Minibinder designs against the Phage tail assembly protein

The landmark of this site is a lone arginine on a target helix whose other exposed side chains are mostly aspartates. Beside that helix lies a strand and loop region rich in proline, glutamine and backbone edges. Structures and outcomes alike are computed; nothing here has been measured.

Target, Phage tail assembly protein: MEKVTVKLSRSYQGHDGTFDSVTLREPTYKEIFIDGLGEPQQWQPAPDGSNVLITLPDVVDDYVRKLAVTPTADNLSTLGVRDALAVGRAVLSFFQELPARETPRTGSSSASDGTQVASS
Starting design, a 68-residue minibinder: SPSHLSLAKLKAIVDRALKQLIRAKDQIRENGDKMSPERLEEWKSAAEFWEARYEKYLRYYEAKKAAQ

Co-folded model of the target and the binder:
Amino acid sequence: MEKVTVKLSRSYQGHDGTFDSVTLREPTYKEIFIDGLGEPQQWQPAPDGSNVLITLPDVVDDYVRKLAVTPTADNLSTLGVRDALAVGRAVLSFFQELPARETPRTGSSSASDGTQVASS
Amino acid sequence: SPSHLSLAKLKAIVDRALKQLIRAKDQIRENGDKMSPERLEEWKSAAEFWEARYEKYLRYYEAKKAAQ
């Protein structure tokens, strides 16, 4: 099972002592599809003809609450902005290693132009 | 579950989803006949996404409001 450890920019006081890192576990199939948390980012069209990748903060928070192992999510509400965003990026990182050549976006996808193979 | 979210936060999620839904519907109405079929389908899928999200969080908001 994959875990990600986020080193924070400073130490914080938590419920069980100070901490300077956050460890998140990998989300499960059940959490994503059966519980229906879904993906924290969605490709959306933009009026100018481009596509934008939208981050859903409530979904990111839902994942932090389930995935935070050390410390638990209750300790994280007061993280400074840089550290909070770093934790958010760690959540997103679990989803960005999906099949690299999926190409639902219609803008500047290089994977759809490359050697993408849809067989199997 | 969103039980940890305040009424204000739930309302903000609802309002944002509604705004995005209206924007997608406006794009379809204003530009739908000028788009490729694929682009039109992307806007329709966006509208469906924001509508489902709006309806979901509206239910959470109203349930929490009724319980206060």

The arginine is target R65, and its acidic neighbours are D58, D61 and D62. The proline-rich stretch runs from P45 to N51. In the starting model, the binder's helix 2 covered that stretch, with R39 and W43 at its centre, while R53 and Y57 reached D58. Each design below was compared with the best design so far, beginning with the starting design.

1. Design 1 combined S1N in the N-terminal loop, Q27Y on helix 1 and A46R on helix 2. S1 had no steady contact, Q27 packed against target P47, and A46 sat against target P45. The combination was predicted to be severely damaging, and the starting design was kept. The model could not place this binder reliably, so its new contacts cannot be read, nor can the blame be divided among the three.

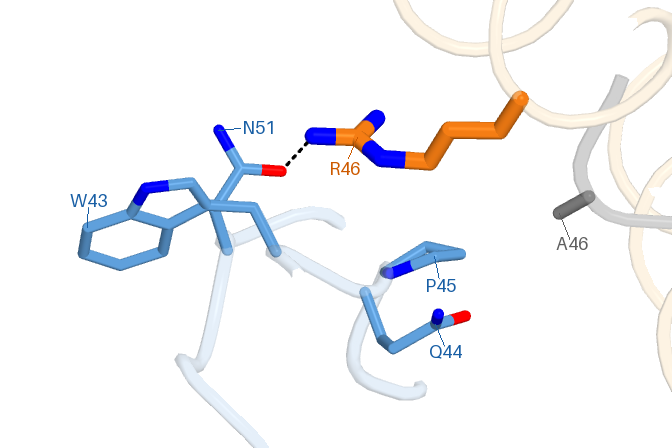
Binder A46R near target W43, Q44, P45 and N51, with the old side chain in gray, the new one in orange and the target's residues in blue. In every panel, a dashed line is a polar contact in that particular model; the discussion ignores those that don't recur across predictions.

2. Design 2 made the A46R replacement alone, swapping the small helix 2 residue that rested on target P45. It too was predicted to be severely damaging, and was not carried forward. Again no reliable placement emerged. Arginine is far bulkier than alanine, so crowding against the proline is a likely reason.

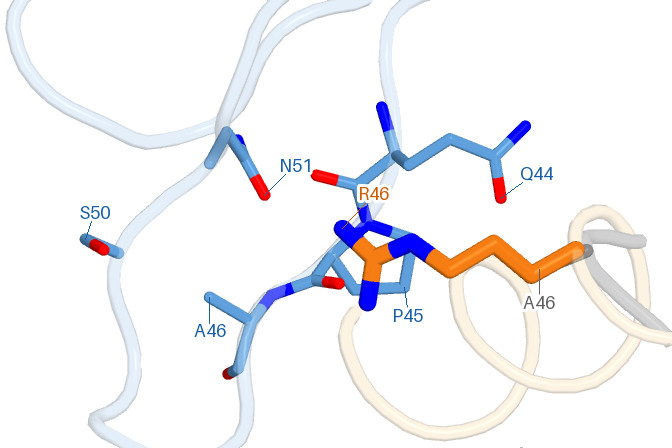
Binder A46R, laid onto the earlier design's pose, near target Q44, P45, A46, S50 and N51.

3. Design 3 changed three helix 2 residues: R39L, K56R and Y57V. R39 had packed on target P45 and G49 and hydrogen-bonded to N51 and to the backbone of A46, G49 and S50. K56 was only marginally close to G36, and Y57 hydrogen-bonded to D58. Together the replacements were predicted to be severely damaging, so the best design so far stood. The pose was too uncertain to show new contacts, but leucine and valine cannot replace side-chain hydrogen bonds, which probably contributed.

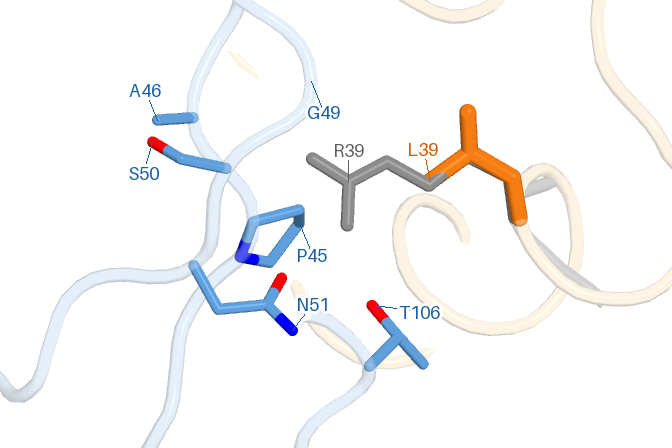
Binder R39L, laid onto the earlier design's pose, near target P45, A46, G49, S50, N51 and T106.

4. Design 4 was a single replacement, R53H, on helix 2, where R53 formed a salt bridge with target D58. In this background it was predicted to be severely damaging, and R53 stayed. The model gave no dependable arrangement for H53. Histidine is shorter than arginine and often uncharged, so it may have been a poorer partner for the aspartate.

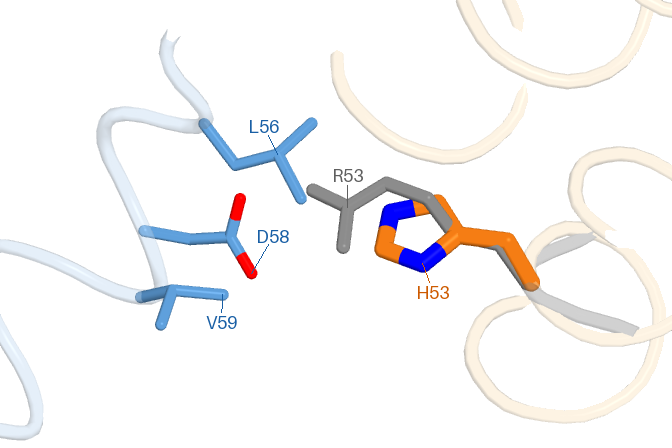
Binder R53H, laid onto the earlier design's pose, near target L56, D58 and V59.

5. Design 5 joined Q27G on helix 1 to R39K and E42D on helix 2. Q27 packed on target P47, R39 held its network around P45 to N51, and E42 lay at the margin of P45 and N51. The set was predicted to be severely damaging and was dropped. G27 touched nothing steadily, K39 kept only a hydrogen bond to the backbone of G49, and D42 remained marginal. Lysine's single amine probably cannot sustain as many hydrogen bonds as arginine's larger polar group, though the other replacements may share the cost.

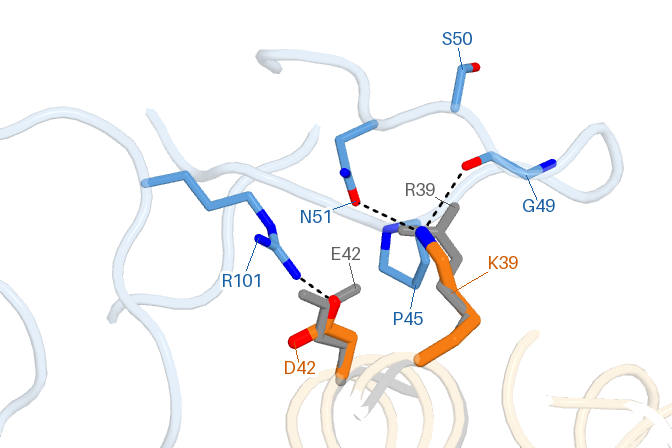
Binder R39K and E42D, with the old binder laid onto the new pose, near target P45, G49, S50, N51 and R101.

6. Design 6 placed E42N, R53E and K56E on helix 2. E42 and K56 had only marginal contacts, with P45 and N51 and with G36 respectively, whereas R53 formed the salt bridge with D58. The outcome was predicted to be severely damaging, leaving the starting design in place. No trustworthy pose was obtained. Repulsion between E53 and the target's aspartate is a plausible cause, but the three were not separated.

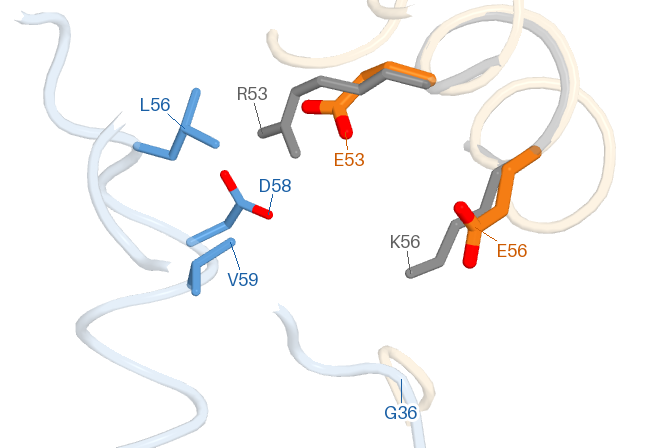
Binder R53E and K56E, laid onto the earlier design's pose, near target G36, L56, D58 and V59.

7. Design 7 made one conservative replacement, E38D, at a helix 2 position without steady target contact. It was predicted to be tolerated, with essentially no change, and was not adopted. D38 also made no steady contact. Keeping the negative charge away from the interface probably left little to disturb.

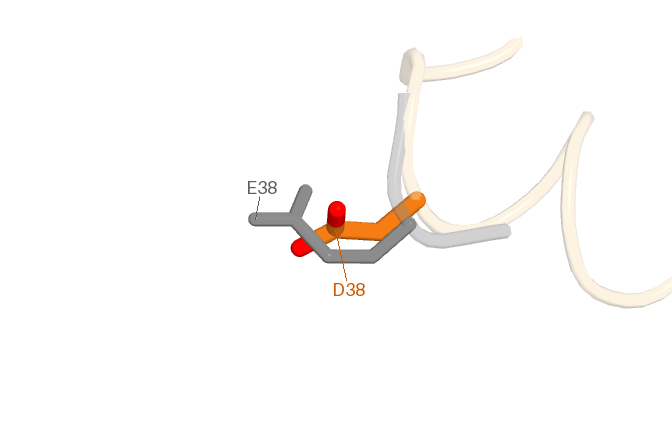
Binder E38D, with no target residue close enough to be drawn.

8. Design 8 altered three contacting residues on helix 2: F49Y, R53S and Y57N. F49 packed on target Q42, R53 paired with D58, and Y57 hydrogen-bonded to D58. This group was predicted to be severely damaging and went no further. The model did not settle on a usable interface. Serine cannot supply arginine's positive charge, a likely part of the loss, but no single replacement can be singled out.

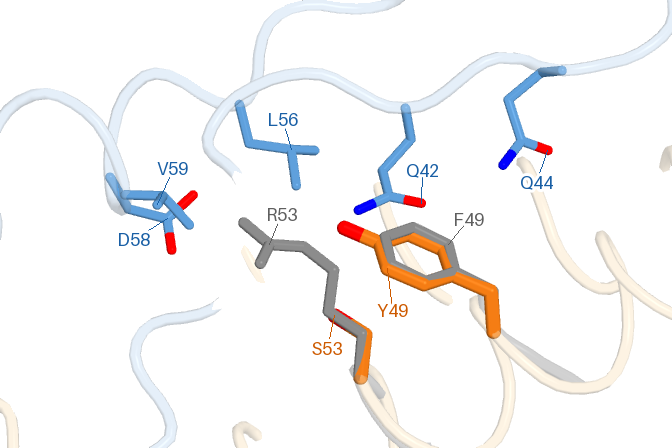
Binder F49Y and R53S, laid onto the earlier design's pose, near target Q42, Q44, L56, D58 and V59.

9. Design 9 brought together L5K in the N-terminal loop with D15I and Q27Y on helix 1. L5 and D15 had no steady target contact, while Q27 packed on P47. The combination was predicted to be advantageous, and all three replacements were carried forward. K5 formed a salt bridge with target D62, and Y27 kept its packing on P47 while adding a hydrogen bond to that residue's backbone; I15 still touched nothing steadily. Opposite charges probably favored K5, though the gain belongs to the set.

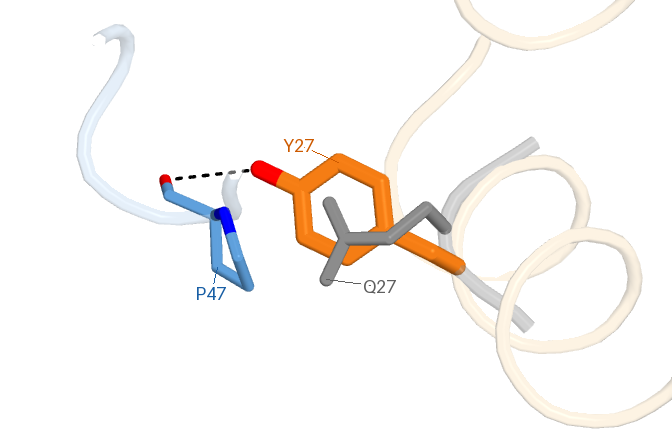
Binder Q27Y near target P47.

10. Design 10 returned to R53H on helix 2, now in the background containing K5, I15 and Y27. R53 still paired with target D58. Here the replacement was predicted to be advantageous, and H53 joined the best design so far. H53 itself came only marginally close to V59, but K5 packed on D58 and hydrogen-bonded to its backbone, and K9 formed a salt bridge with it. The lysines may have made R53's charge dispensable.

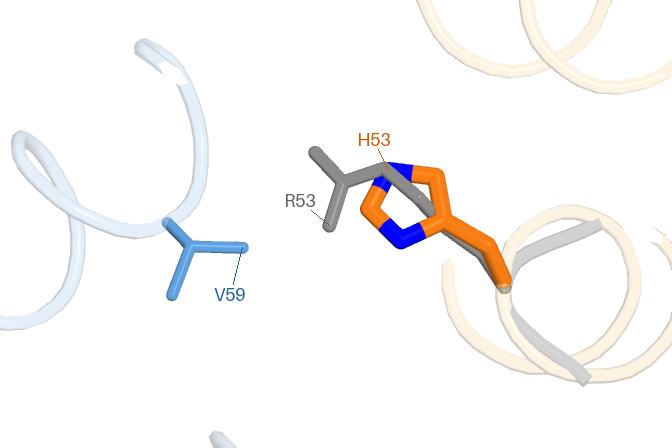
Binder R53H, with the old binder laid onto the new pose, near target V59.

11. Design 11 carried K5R in the loop plus P37S and K44R on helix 2. K5 packed on target D58, hydrogen-bonded to its backbone and formed salt bridges with D61 and D62; P37 and K44 had no steady contact. The result was predicted to be severely damaging, so K5, P37 and K44 were retained. R5 kept the hydrogen bond and both salt bridges but lost the packing, while S37 and R44 touched nothing steadily. These contacts do not explain so large a drop.

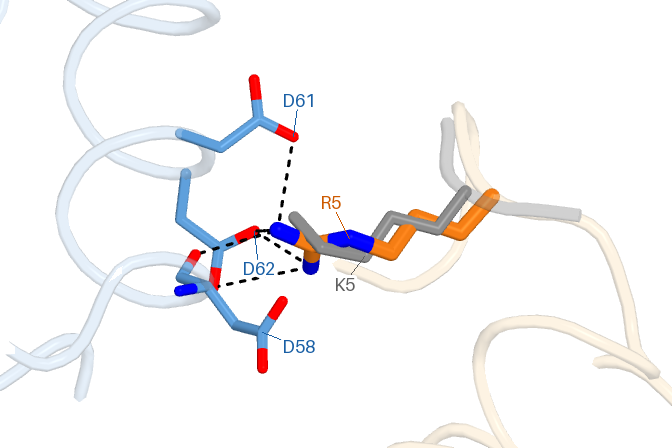
Binder K5R near target D58, D61 and D62.

12. Design 12 combined K5F in the loop, R16Q on helix 1 and Y57V on helix 2. K5 engaged D58, D61 and D62, R16 formed a salt bridge with D58, and Y57 now hydrogen-bonded to D62. Together they were predicted to be severely damaging and were set aside. The interface could not be modelled with confidence. Two positive charges facing an acidic surface had been removed, a likely reason, although Y57V may also have mattered.

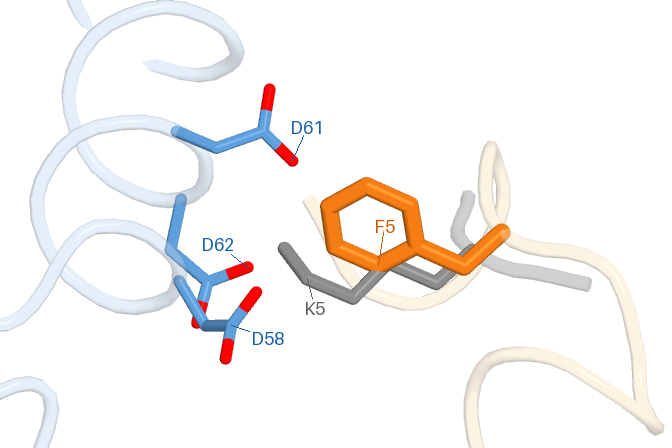
Binder K5F, laid onto the earlier design's pose, near target D58, D61 and D62.

13. Design 13 changed E38Q, E42K and F49L on helix 2. E38 had no steady contact, E42 was marginal to P45 and N51, and F49 packed on Q42 and L56. The trio was predicted to be tolerated, about level with the best design so far, which remained unchanged. K42 packed on P45, and L49 kept Q42 but lost L56, which H53 now covered. Y57 gained a hydrogen bond to the backbone of D58, while Y27 and K56 lost theirs to P47 and G36. Leucine is still hydrophobic, which may have helped.

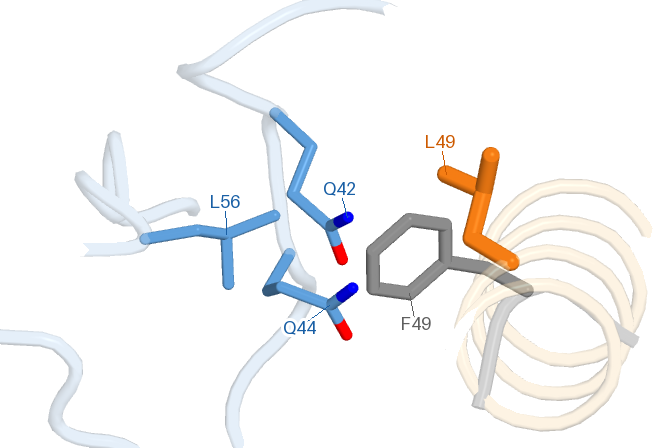
Binder F49L near target Q42, Q44 and L56.

14. Design 14 tested K5L alone, at the loop position that contacted D58, D61 and D62. It was predicted to be severely damaging, and K5 was kept. L5 was only marginally near D61. H53 gained a hydrogen bond to D58, but K9 lost its salt bridge there and K56 its hydrogen bond to the backbone of L37. Leucine has no charge to offer the aspartates, the likeliest reason.

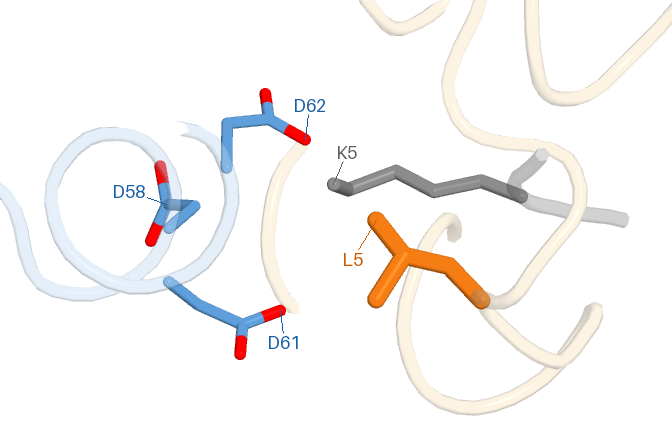
Binder K5L near target D58, D61 and D62.

15. Design 15 made the single replacement E41R on helix 2, where E41 had no steady target contact. Despite the reversed charge, it was predicted to be tolerated, with no meaningful change, and E41 was retained. R41 made no steady contact either, so the position probably lies too far from the target to matter much.

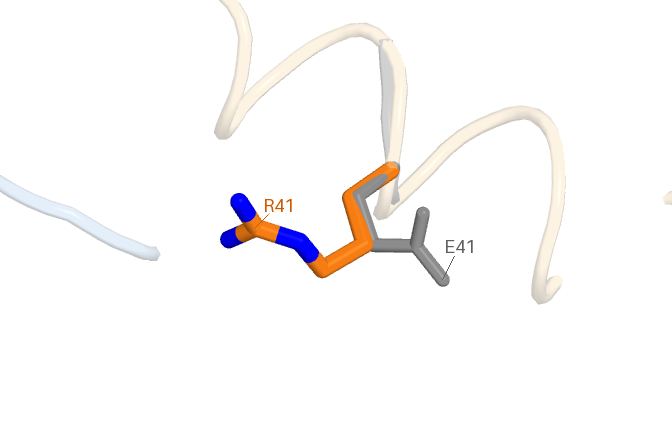
Binder E41R, with the old binder laid onto the new pose and no target residue close enough to be drawn.

16. Design 16 paired Y27N on helix 1 with E42D and W43Y on helix 2. Y27 packed on P47 and hydrogen-bonded to its backbone, E42 was marginal, and W43 packed on target P45, A46 and P47. The set was predicted to be plainly damaging and was not adopted. N27 lost steady contact and Y43 kept only P45, although D42 packed on P45 and hydrogen-bonded to N51. Less aromatic surface against the prolines is a probable reason.

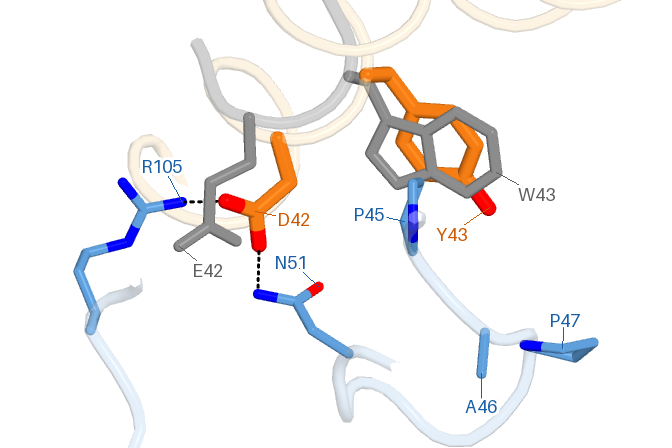
Binder W43Y and E42D near target P45, A46, P47, N51 and R105.

17. Design 17 joined I13A and R16Q on helix 1 to K44L on helix 2. I13 packed on D58, R16 formed a salt bridge with it, and K44 had no steady contact. The combination was predicted to be plainly damaging, so none of it was kept. A13 was left at the edge of D58, and Q16 and L44 touched nothing steadily, though Y57 gained packing on D58. Losing R16's charge probably hurt, but I13A was not tested separately.

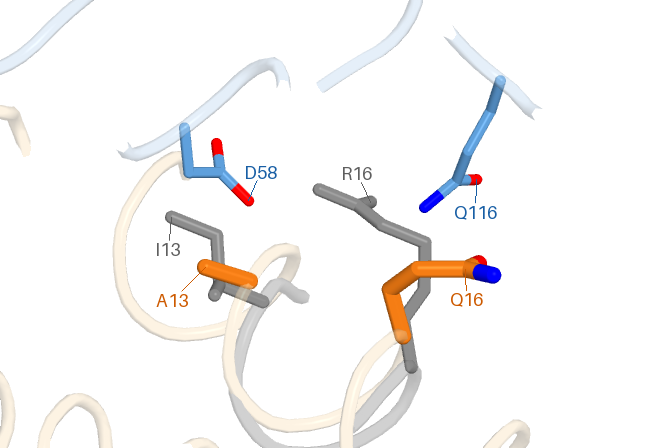
Binder R16Q and I13A near target D58 and Q116.

The overall best was therefore design 10, which differs from the starting design by L5K, D15I, Q27Y and R53H and is predicted to be far better than it.

Final design: SPSHKSLAKLKAIVIRALKQLIRAKDYIRENGDKMSPERLEEWKSAAEFWEAHYEKYLRYYEAKKAAQ

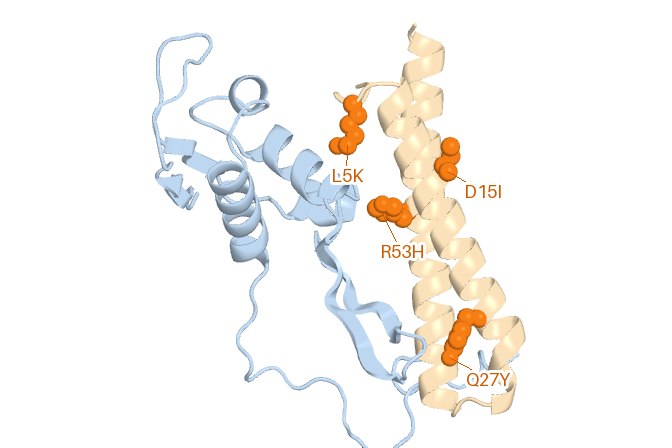
The whole final complex, with the target in pale blue, the binder in pale orange and the side chains that differ from the start as orange spheres.

What this target wants from a binder

The predictions favor positive charge facing target D58, D61 and D62. Position 5 has the clearest evidence: lysine outperformed leucine when tested alone. Arginine and phenylalanine there also fared badly, but only in combinations. K9 and R16 add charge near D58, and R16 is best kept, though its removal was never isolated. Position 53 depends on its surroundings: histidine was unfavorable in the starting design and favorable once K5, I15 and Y27 were present.

Against the proline-rich stretch, the models favor broad aromatic side chains at 27 and 43, and arginine at 39 for its hydrogen bonds; the evidence comes from combined replacements. Position 46 should stay small, since arginine alone was severely unfavorable. Position 49 appears to accept phenylalanine or leucine. Y57 is worth keeping for its polar contact, with the same doubt about combinations. Positions 38 and 41, away from the target, offer more freedom. Above all, the predictions advise against bulk at 46 and against losing the lysine at 5.